Designing a minibinder against a diphosphohydrolase domain protein

The target is a dATP/dGTP diphosphohydrolase N-terminal domain-containing protein from an Actinomycetota bacterium, possibly just one domain of it: MPEYGYTVIKKQIIYDDPKARRKFLSGKPDDYRGFEKHRKPHQSKSNPQLGYYWGLLVLEVTKALKALGWTVTVGRHRTSFEREWNQDDTHEWLKHNGARVGDAGENVTLSEHDLEQCSKFITNVLWICEHWLKMDIEKLKAKQPKEKDNE

The starting design is a two-helix minibinder of 70 residues: MEDFESEESLRMMSQENRKMSKQMFARADEMEKSGEYSKEEIEKVRKFAEYLKKDAEEYRRNWERLFGNR

In silico complex, binder last:
Amino acid sequence: MPEYGYTVIKKQIIYDDPKARRKFLSGKPDDYRGFEKHRKPHQSKSNPQLGYYWGLLVLEVTKALKALGWTVTVGRHRTSFEREWNQDDTHEWLKHNGARVGDAGENVTLSEHDLEQCSKFITNVLWICEHWLKMDIEKLKAKQPKEKDNE
Amino acid sequence: MEDFESEESLRMMSQENRKMSKQMFARADEMEKSGEYSKEEIEKVRKFAEYLKKDAEEYRRNWERLFGNR
């Protein structure tokens, strides 16, 4: 049975891996009936940096990219069309490119299990926000959770 | 363990990273002309632009390997 972790931010469920959940749902017919169980993660520590990433950074970057006119091109040549850029697209893009900011030889990944790697990844995303998207980095950093608040 | 990428994702990453690479090279040139940035800051932007260019090519190559002629 699949499990999909999430954080509640601003009264919304923010999934840790929304693409995996959508992939599961895309395999179901329209009249599929199911239920969901919601519980706190049993043994894993909360990682507030993931909540910050999904609940603030991805949302703000998505708004910025949409304001720049970014869309997803589906298909090719005369049958191609554009669909609206969304949060999943932003995550896929950041997940890949955020791993490569700075040290070209080191892959930095978003990980629940490695708080140091997660923190490095967030720092890379903030660098992109500052230098490419020209966002107000001080406002973004002011909302970043402190590392010691894992209780 | 969920490293498999869809054909659409690979194509998207190649296209968008190539566009961003051009924008980031242009930004580095603007930073240099302004005289307001250190050489180190400018070089970091250029290195990222070069990475994006190489990465877009890698995604295109992977797309050809997985979904192209075999």

The target site combines tryptophans in helices (Trp93, Trp127, Trp132) and loops (Trp70, Trp85) with aliphatic residues such as Val72 and Val101, and polar or charged ones such as Glu92, His96 and Asn97. Every structure and binding outcome here is computed rather than measured. Each variant is compared with the parent sequence, the best design so far. The starting design has no reliably predicted position on the target.

The first variant combines M20L, V45Y and L52M, and it scores below the parent sequence. The edits reshape hydrophobic side chains on both binder helices, but neither design docks convincingly, so contacts cannot explain the drop. The edits are discarded.

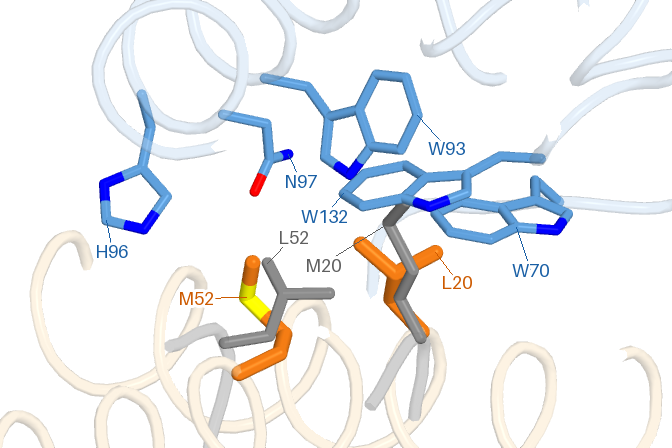
M20L and L52M with target Trp70, Trp93 and Trp132, showing old side chains in gray, new ones in orange and target residues in blue. In every panel, a dashed line is a polar contact in that particular model; only those that persist from model to model count as bonds in the text.

R27E is predicted to be deleterious. It reverses a charge on the binder's first helix, and placement remains too uncertain to suggest a cause. Arg27 stays.

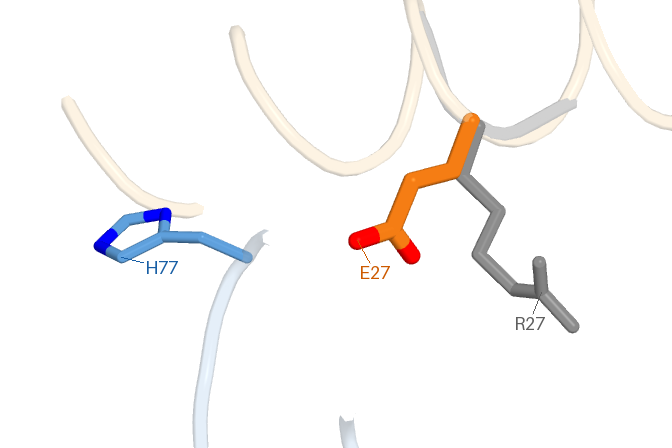
R27E beside target His77, with the old binder laid onto the new pose.

With E7R, N17Q and Y51L, predicted binding is reduced. These edits reverse a charge, lengthen an amide and remove a ring. There is still no dependable interface to interpret, and none is kept.

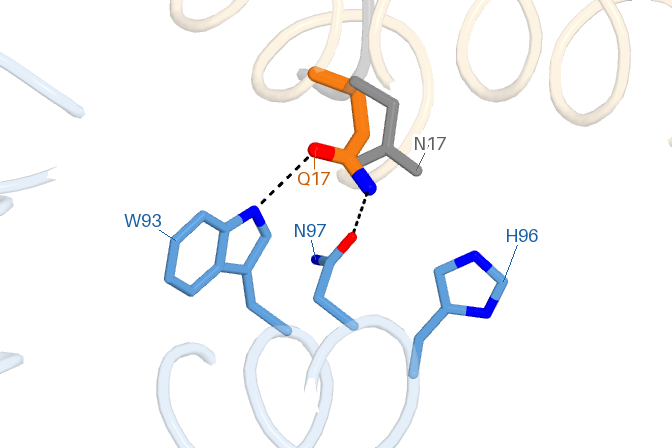
N17Q with target Trp93, His96 and Asn97.

The Q23S variant is expected to be a stronger binder. A definite binding mode now emerges, in which Ser23, on the first helix, rests against target Trp70 and Trp132 and hydrogen bonds to the latter. A short hydroxyl side chain plausibly lets the helix approach these bulky rings more closely than glutamine allows. This variant becomes the parent sequence.

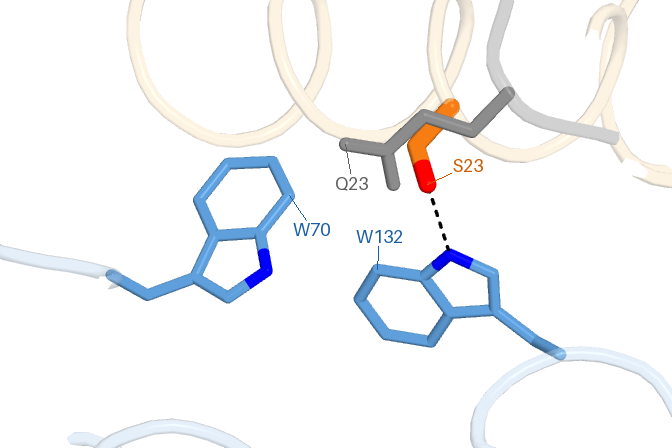
Q23S with target Trp70 and Trp132.

M12F is predicted to be beneficial. On the first helix, Met12 lies against target Asp89, whereas Phe12 also reaches Val72, Trp85 and Glu92. The broad ring probably covers this partly hydrophobic patch more fully, outweighing a lost hydrogen bond between binder Glu16 and the backbone of target Thr73. Phe12 is carried forward.

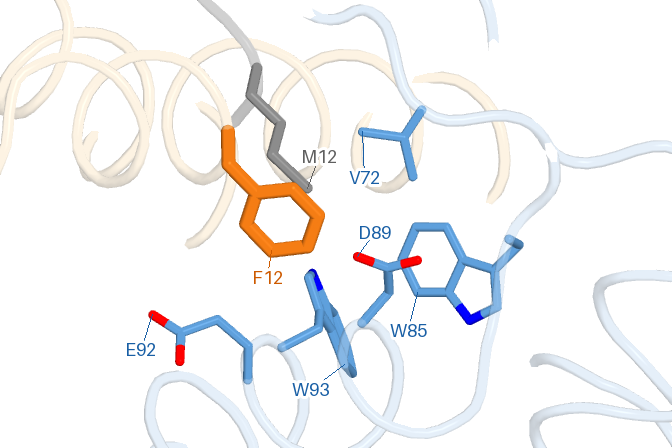
M12F with target Val72, Trp85, Asp89 and Glu92.

The variant with R11M, Q15M, N17H and F48L scores far below the parent sequence and can no longer be placed reliably. In the parent, Arg11 contacts target Gly75 and Arg76, Gln15 meets Thr73, and Asn17 hydrogen bonds to Trp93 and Asn97. Binder Phe48, on the second helix, nestles among target Trp93, Asn97, Arg100, Val101, Trp127 and Ile128. With so much disturbed at once, no single edit can be blamed, and all are dropped.

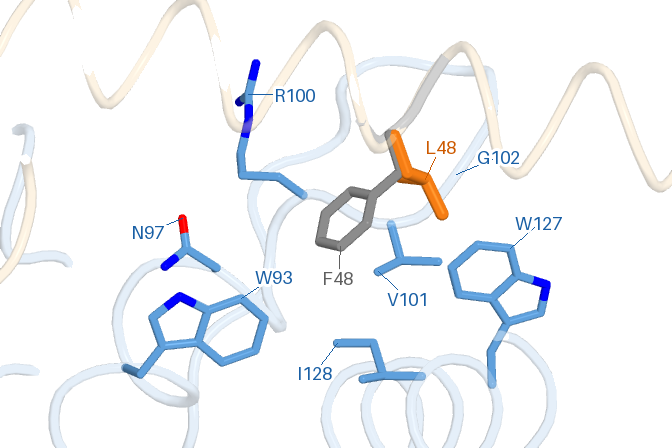
F48L with target Trp93, Val101 and Trp127, the variant laid onto the earlier design's pose.

F4E, S6A and M20F together reduce predicted binding. Binder loop positions 4 and 6 make no lasting target contact before or after. On the first helix, Met20 touches target Trp70, Trp93 and Trp132; Phe20 adds Trp85, while binder Glu16 and Lys19 gain hydrogen bonds to target Thr73. These apparent gains do not explain the decline, and the parent sequence stands.

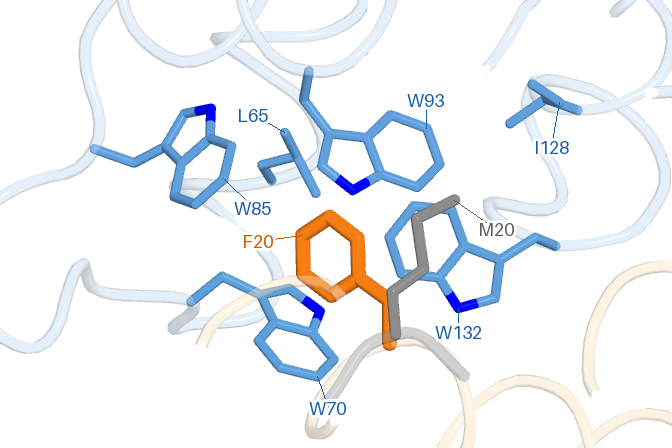
M20F with target Trp70, Trp85, Trp93 and Trp132.

Combining R11K, R27E, F48D and L52V is expected to give a weaker binder. The pose shifts, and Asp48 only grazes target Trp127. Lys11 and Glu27 lack the arginines' hydrogen bonds to the target backbone at Gly75 and His131, and position 52 trades target Trp93 and Asn97 for Trp132. A carboxylate seems ill suited to the largely hydrophobic surroundings of Phe48, though its effect is not isolated. Nothing is retained.

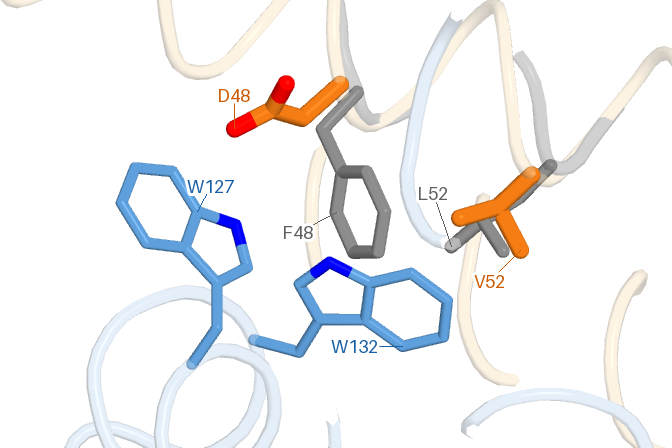
F48D and L52V with target Trp127 and Trp132, the old binder laid onto the new pose.

E5Q, F48N and F67Y are jointly predicted to be strongly deleterious. Of the target residues around Phe48, Asn48 keeps only Val101 and Trp127. Binder positions 5 and 67 have little or no contact either way, so losing the ring at 48 is the likeliest cause. A new salt bridge from binder Asp55 to target Arg100 does not rescue the variant, which is set aside.

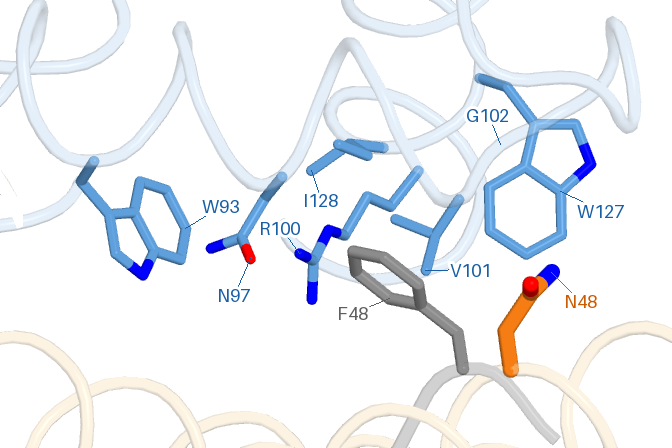
F48N with target Trp93, Arg100, Val101 and Trp127.

M20F alone scores far below the parent sequence. Where Met20 sits against target Trp70, Trp93 and Trp132, the phenylalanine variant has no trustworthy docking position. A rigid ring may be harder to accommodate than flexible methionine in this sequence context. Met20 remains.

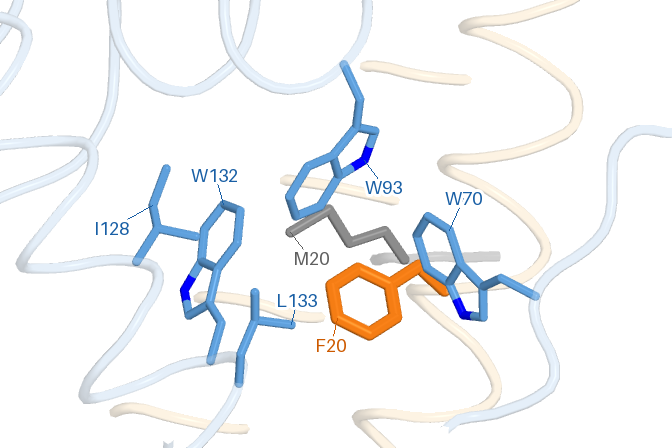
M20F with target Trp70, Trp93, Ile128 and Trp132.

With D3P, F12W and M13Q, predicted binding is sharply reduced, and the binding mode becomes uncertain. Tryptophan may be too large for the patch Phe12 covers, while glutamine puts a polar group where Met13 leans on target Glu92 and His96. The loop proline could also matter, although Asp3 has no stable target contact. All are rejected.

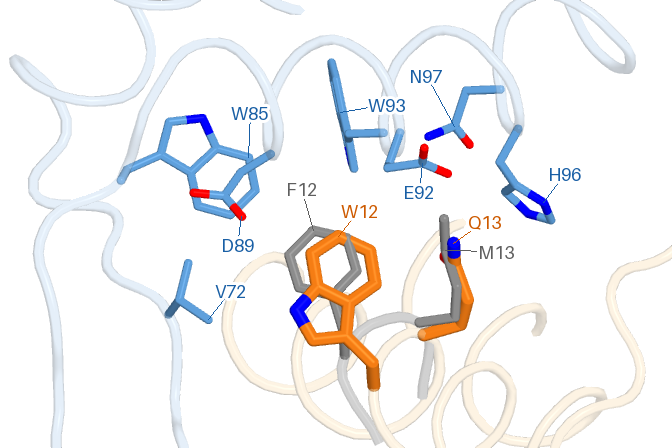
F12W and M13Q with target Val72, Trp85, Glu92 and His96.

With F4E, Q15K, E16T and M20F, predicted binding is improved. Phe20 keeps the methionine's partners and adds target Leu65 and Trp85. Thr16 gives up the glutamate's hydrogen bond to target Trp70 but touches Trp93 as well as Trp85. Lys15 contacts target Thr73 as glutamine did, and Glu4 stays unengaged.

Thus M20F, unfavorable alone, belongs to a favorable combination. Both earlier Phe20 variants retain Glu16, so the smaller, uncharged threonine one helical turn away may help the ring settle, although no variant tests that pair by itself. All four edits enter the parent sequence.

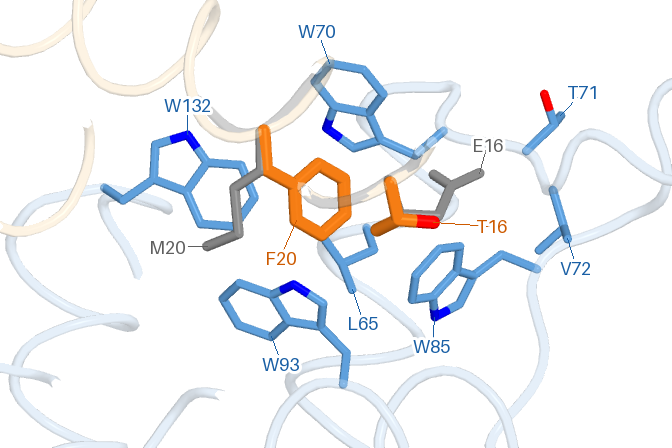
M20F and E16T with target Leu65, Trp70, Trp85, Trp93 and Trp132.

E2D is predicted to be neutral. Binder Glu2 lies in a loop without a persistent target partner, and Asp2 merely brushes target Lys23. Little effect is reasonable for a peripheral edit that preserves charge, and Glu2 is kept.

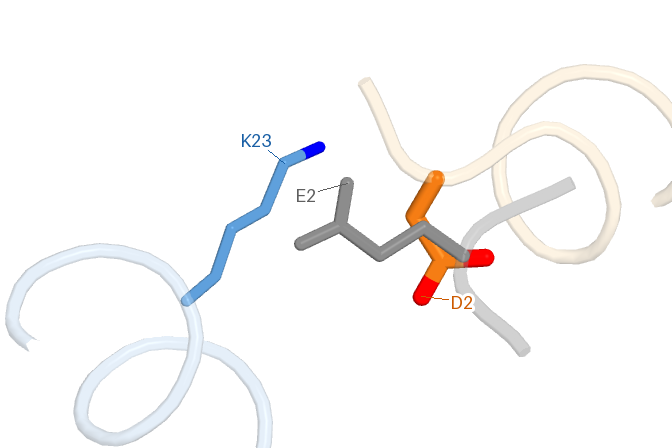
E2D with target Lys23.

The F12L, E41D and D55E variant is expected to be a much weaker binder. Leu12 holds target Val72 but loses Trp85, Asp89 and Glu92. On the second helix, Glu55 lacks the hydrogen bond Asp55 makes to target His96, although Asp41 makes fuller contact with target His131. Either loss could contribute, and the parent sequence is unchanged.

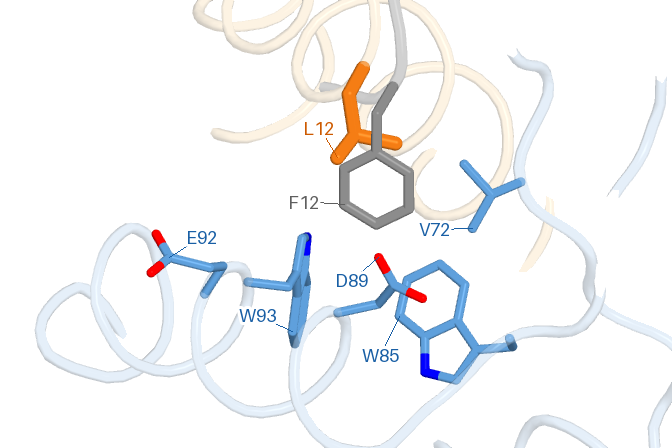
F12L with target Val72, Trp85, Asp89 and Glu92.

K19M greatly reduces predicted binding. On the first helix, both side chains lie along target Trp70, but methionine has no amino group to hydrogen bond with the Thr71 backbone. Binder Thr16 and Asn17 also lose interactions with target Trp93, and binder Phe20 leaves Leu65. The lysine may therefore help position the helix, a role that a new salt bridge from binder Lys15 to target Glu82 apparently cannot replace. Lys19 stays.

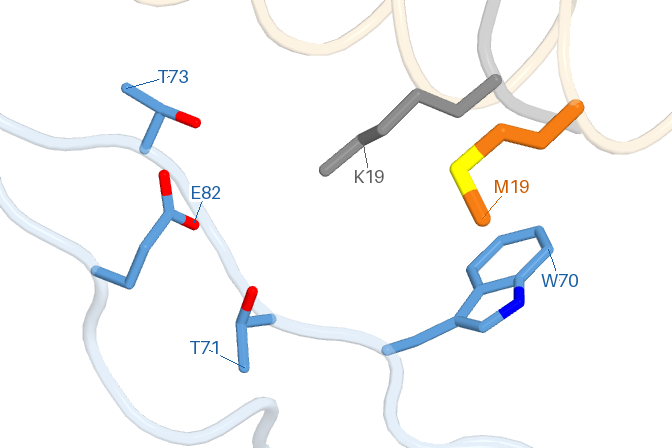
K19M with target Trp70, Thr71, Thr73 and Glu82.

F12M scores far below the parent sequence. Restoring methionine keeps target Trp85 but gives up Val72, Asp89 and Glu92, and binder Lys19, Phe20 and Ser23 each lose an interaction. This suggests that Phe12 also steadies the helix farther along, and it is retained.

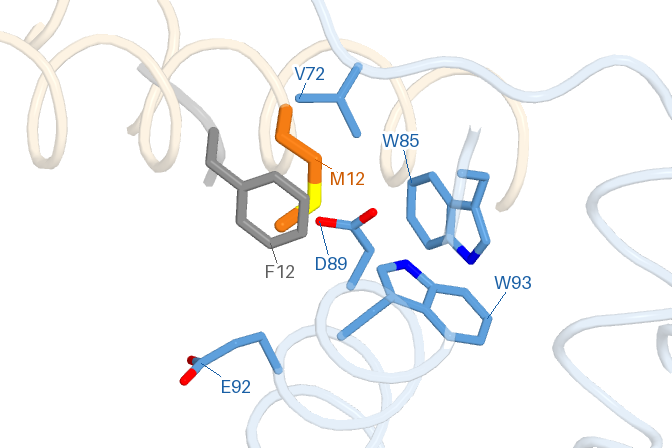
F12M with target Val72, Trp85, Asp89 and Glu92.

S9F, Y59Q and N62K together are predicted to be beneficial. On the first helix, Phe9 meets target His96, whereas Ser9 has no regular partner. On the second, Tyr59 lies against that histidine and hydrogen bonds to it, but Gln59 hardly reaches it; position 62 stays unengaged. Aromatic contact with His96 thus passes between helices, perhaps to a better position, though the credit cannot be divided. All three edits are adopted.

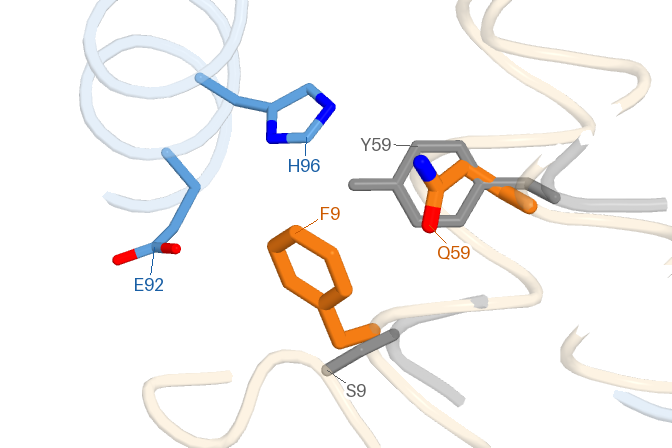
Y59Q and S9F with target Glu92 and His96.

With F12R, predicted binding is essentially unchanged. Arg12 keeps target Val72, loses Trp85 and Asp89, and forms a salt bridge with Glu92 while approaching the similarly charged Arg83. The salt bridge may offset the lost ring contacts, an option that methionine and leucine lack. The parent sequence keeps Phe12.

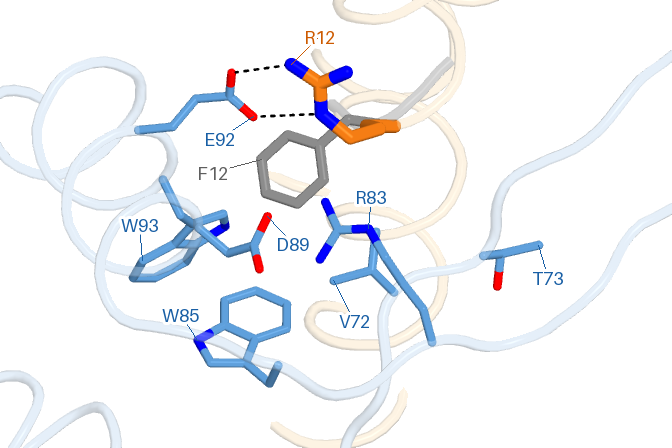
F12R with target Val72, Arg83, Trp85 and Glu92.

The best design overall carries F4E, S9F, M12F, Q15K, E16T, M20F, Q23S, Y59Q and N62K. It has a confidently predicted interface and is expected to be a far stronger binder than the start: MEDEESEEFLRFMSKTNRKFSKSMFARADEMEKSGEYSKEEIEKVRKFAEYLKKDAEEQRRKWERLFGNR

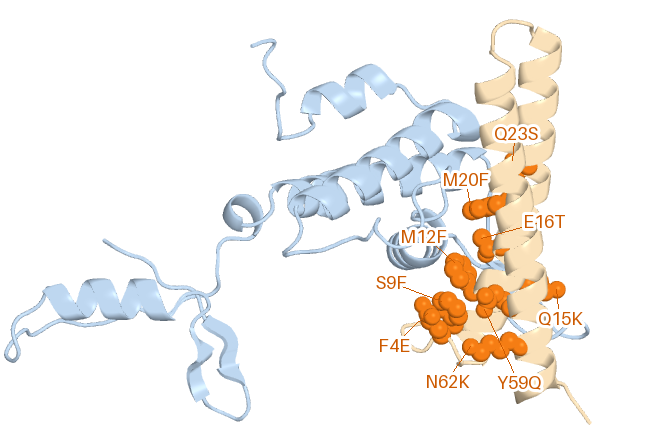
The final complex, with the target in pale blue, the binder in pale orange and side chains that differ from the start as orange spheres.

The predictions favor a binder that covers this target's tryptophans with a mix of large and small side chains. On the first helix, that means a small serine at 23 against target Trp70 and Trp132, and phenylalanine at 12 over target Val72 and Trp85, with arginine a comparable alternative. Phe20 fits among the tryptophans, but is favored only in the combination that includes Thr16 and Lys15. On the second helix, Phe48 spans target Trp93, Val101 and Trp127, while Phe9 on the first covers His96; the evidence for both comes from combined edits.

Polar contacts complete the modelled interface. Binder Lys19, bonding to the target backbone at Thr71, has direct support. Binder Asn17, Arg27 and Asp55, which hydrogen bond to target Asn97, His131 and His96 respectively, also appear worth preserving. The predictions disfavor methionine at 12 or 19 and Phe20 introduced alone. Less certainly, they argue against leucine or tryptophan at 12, and against smaller or polar side chains at 48.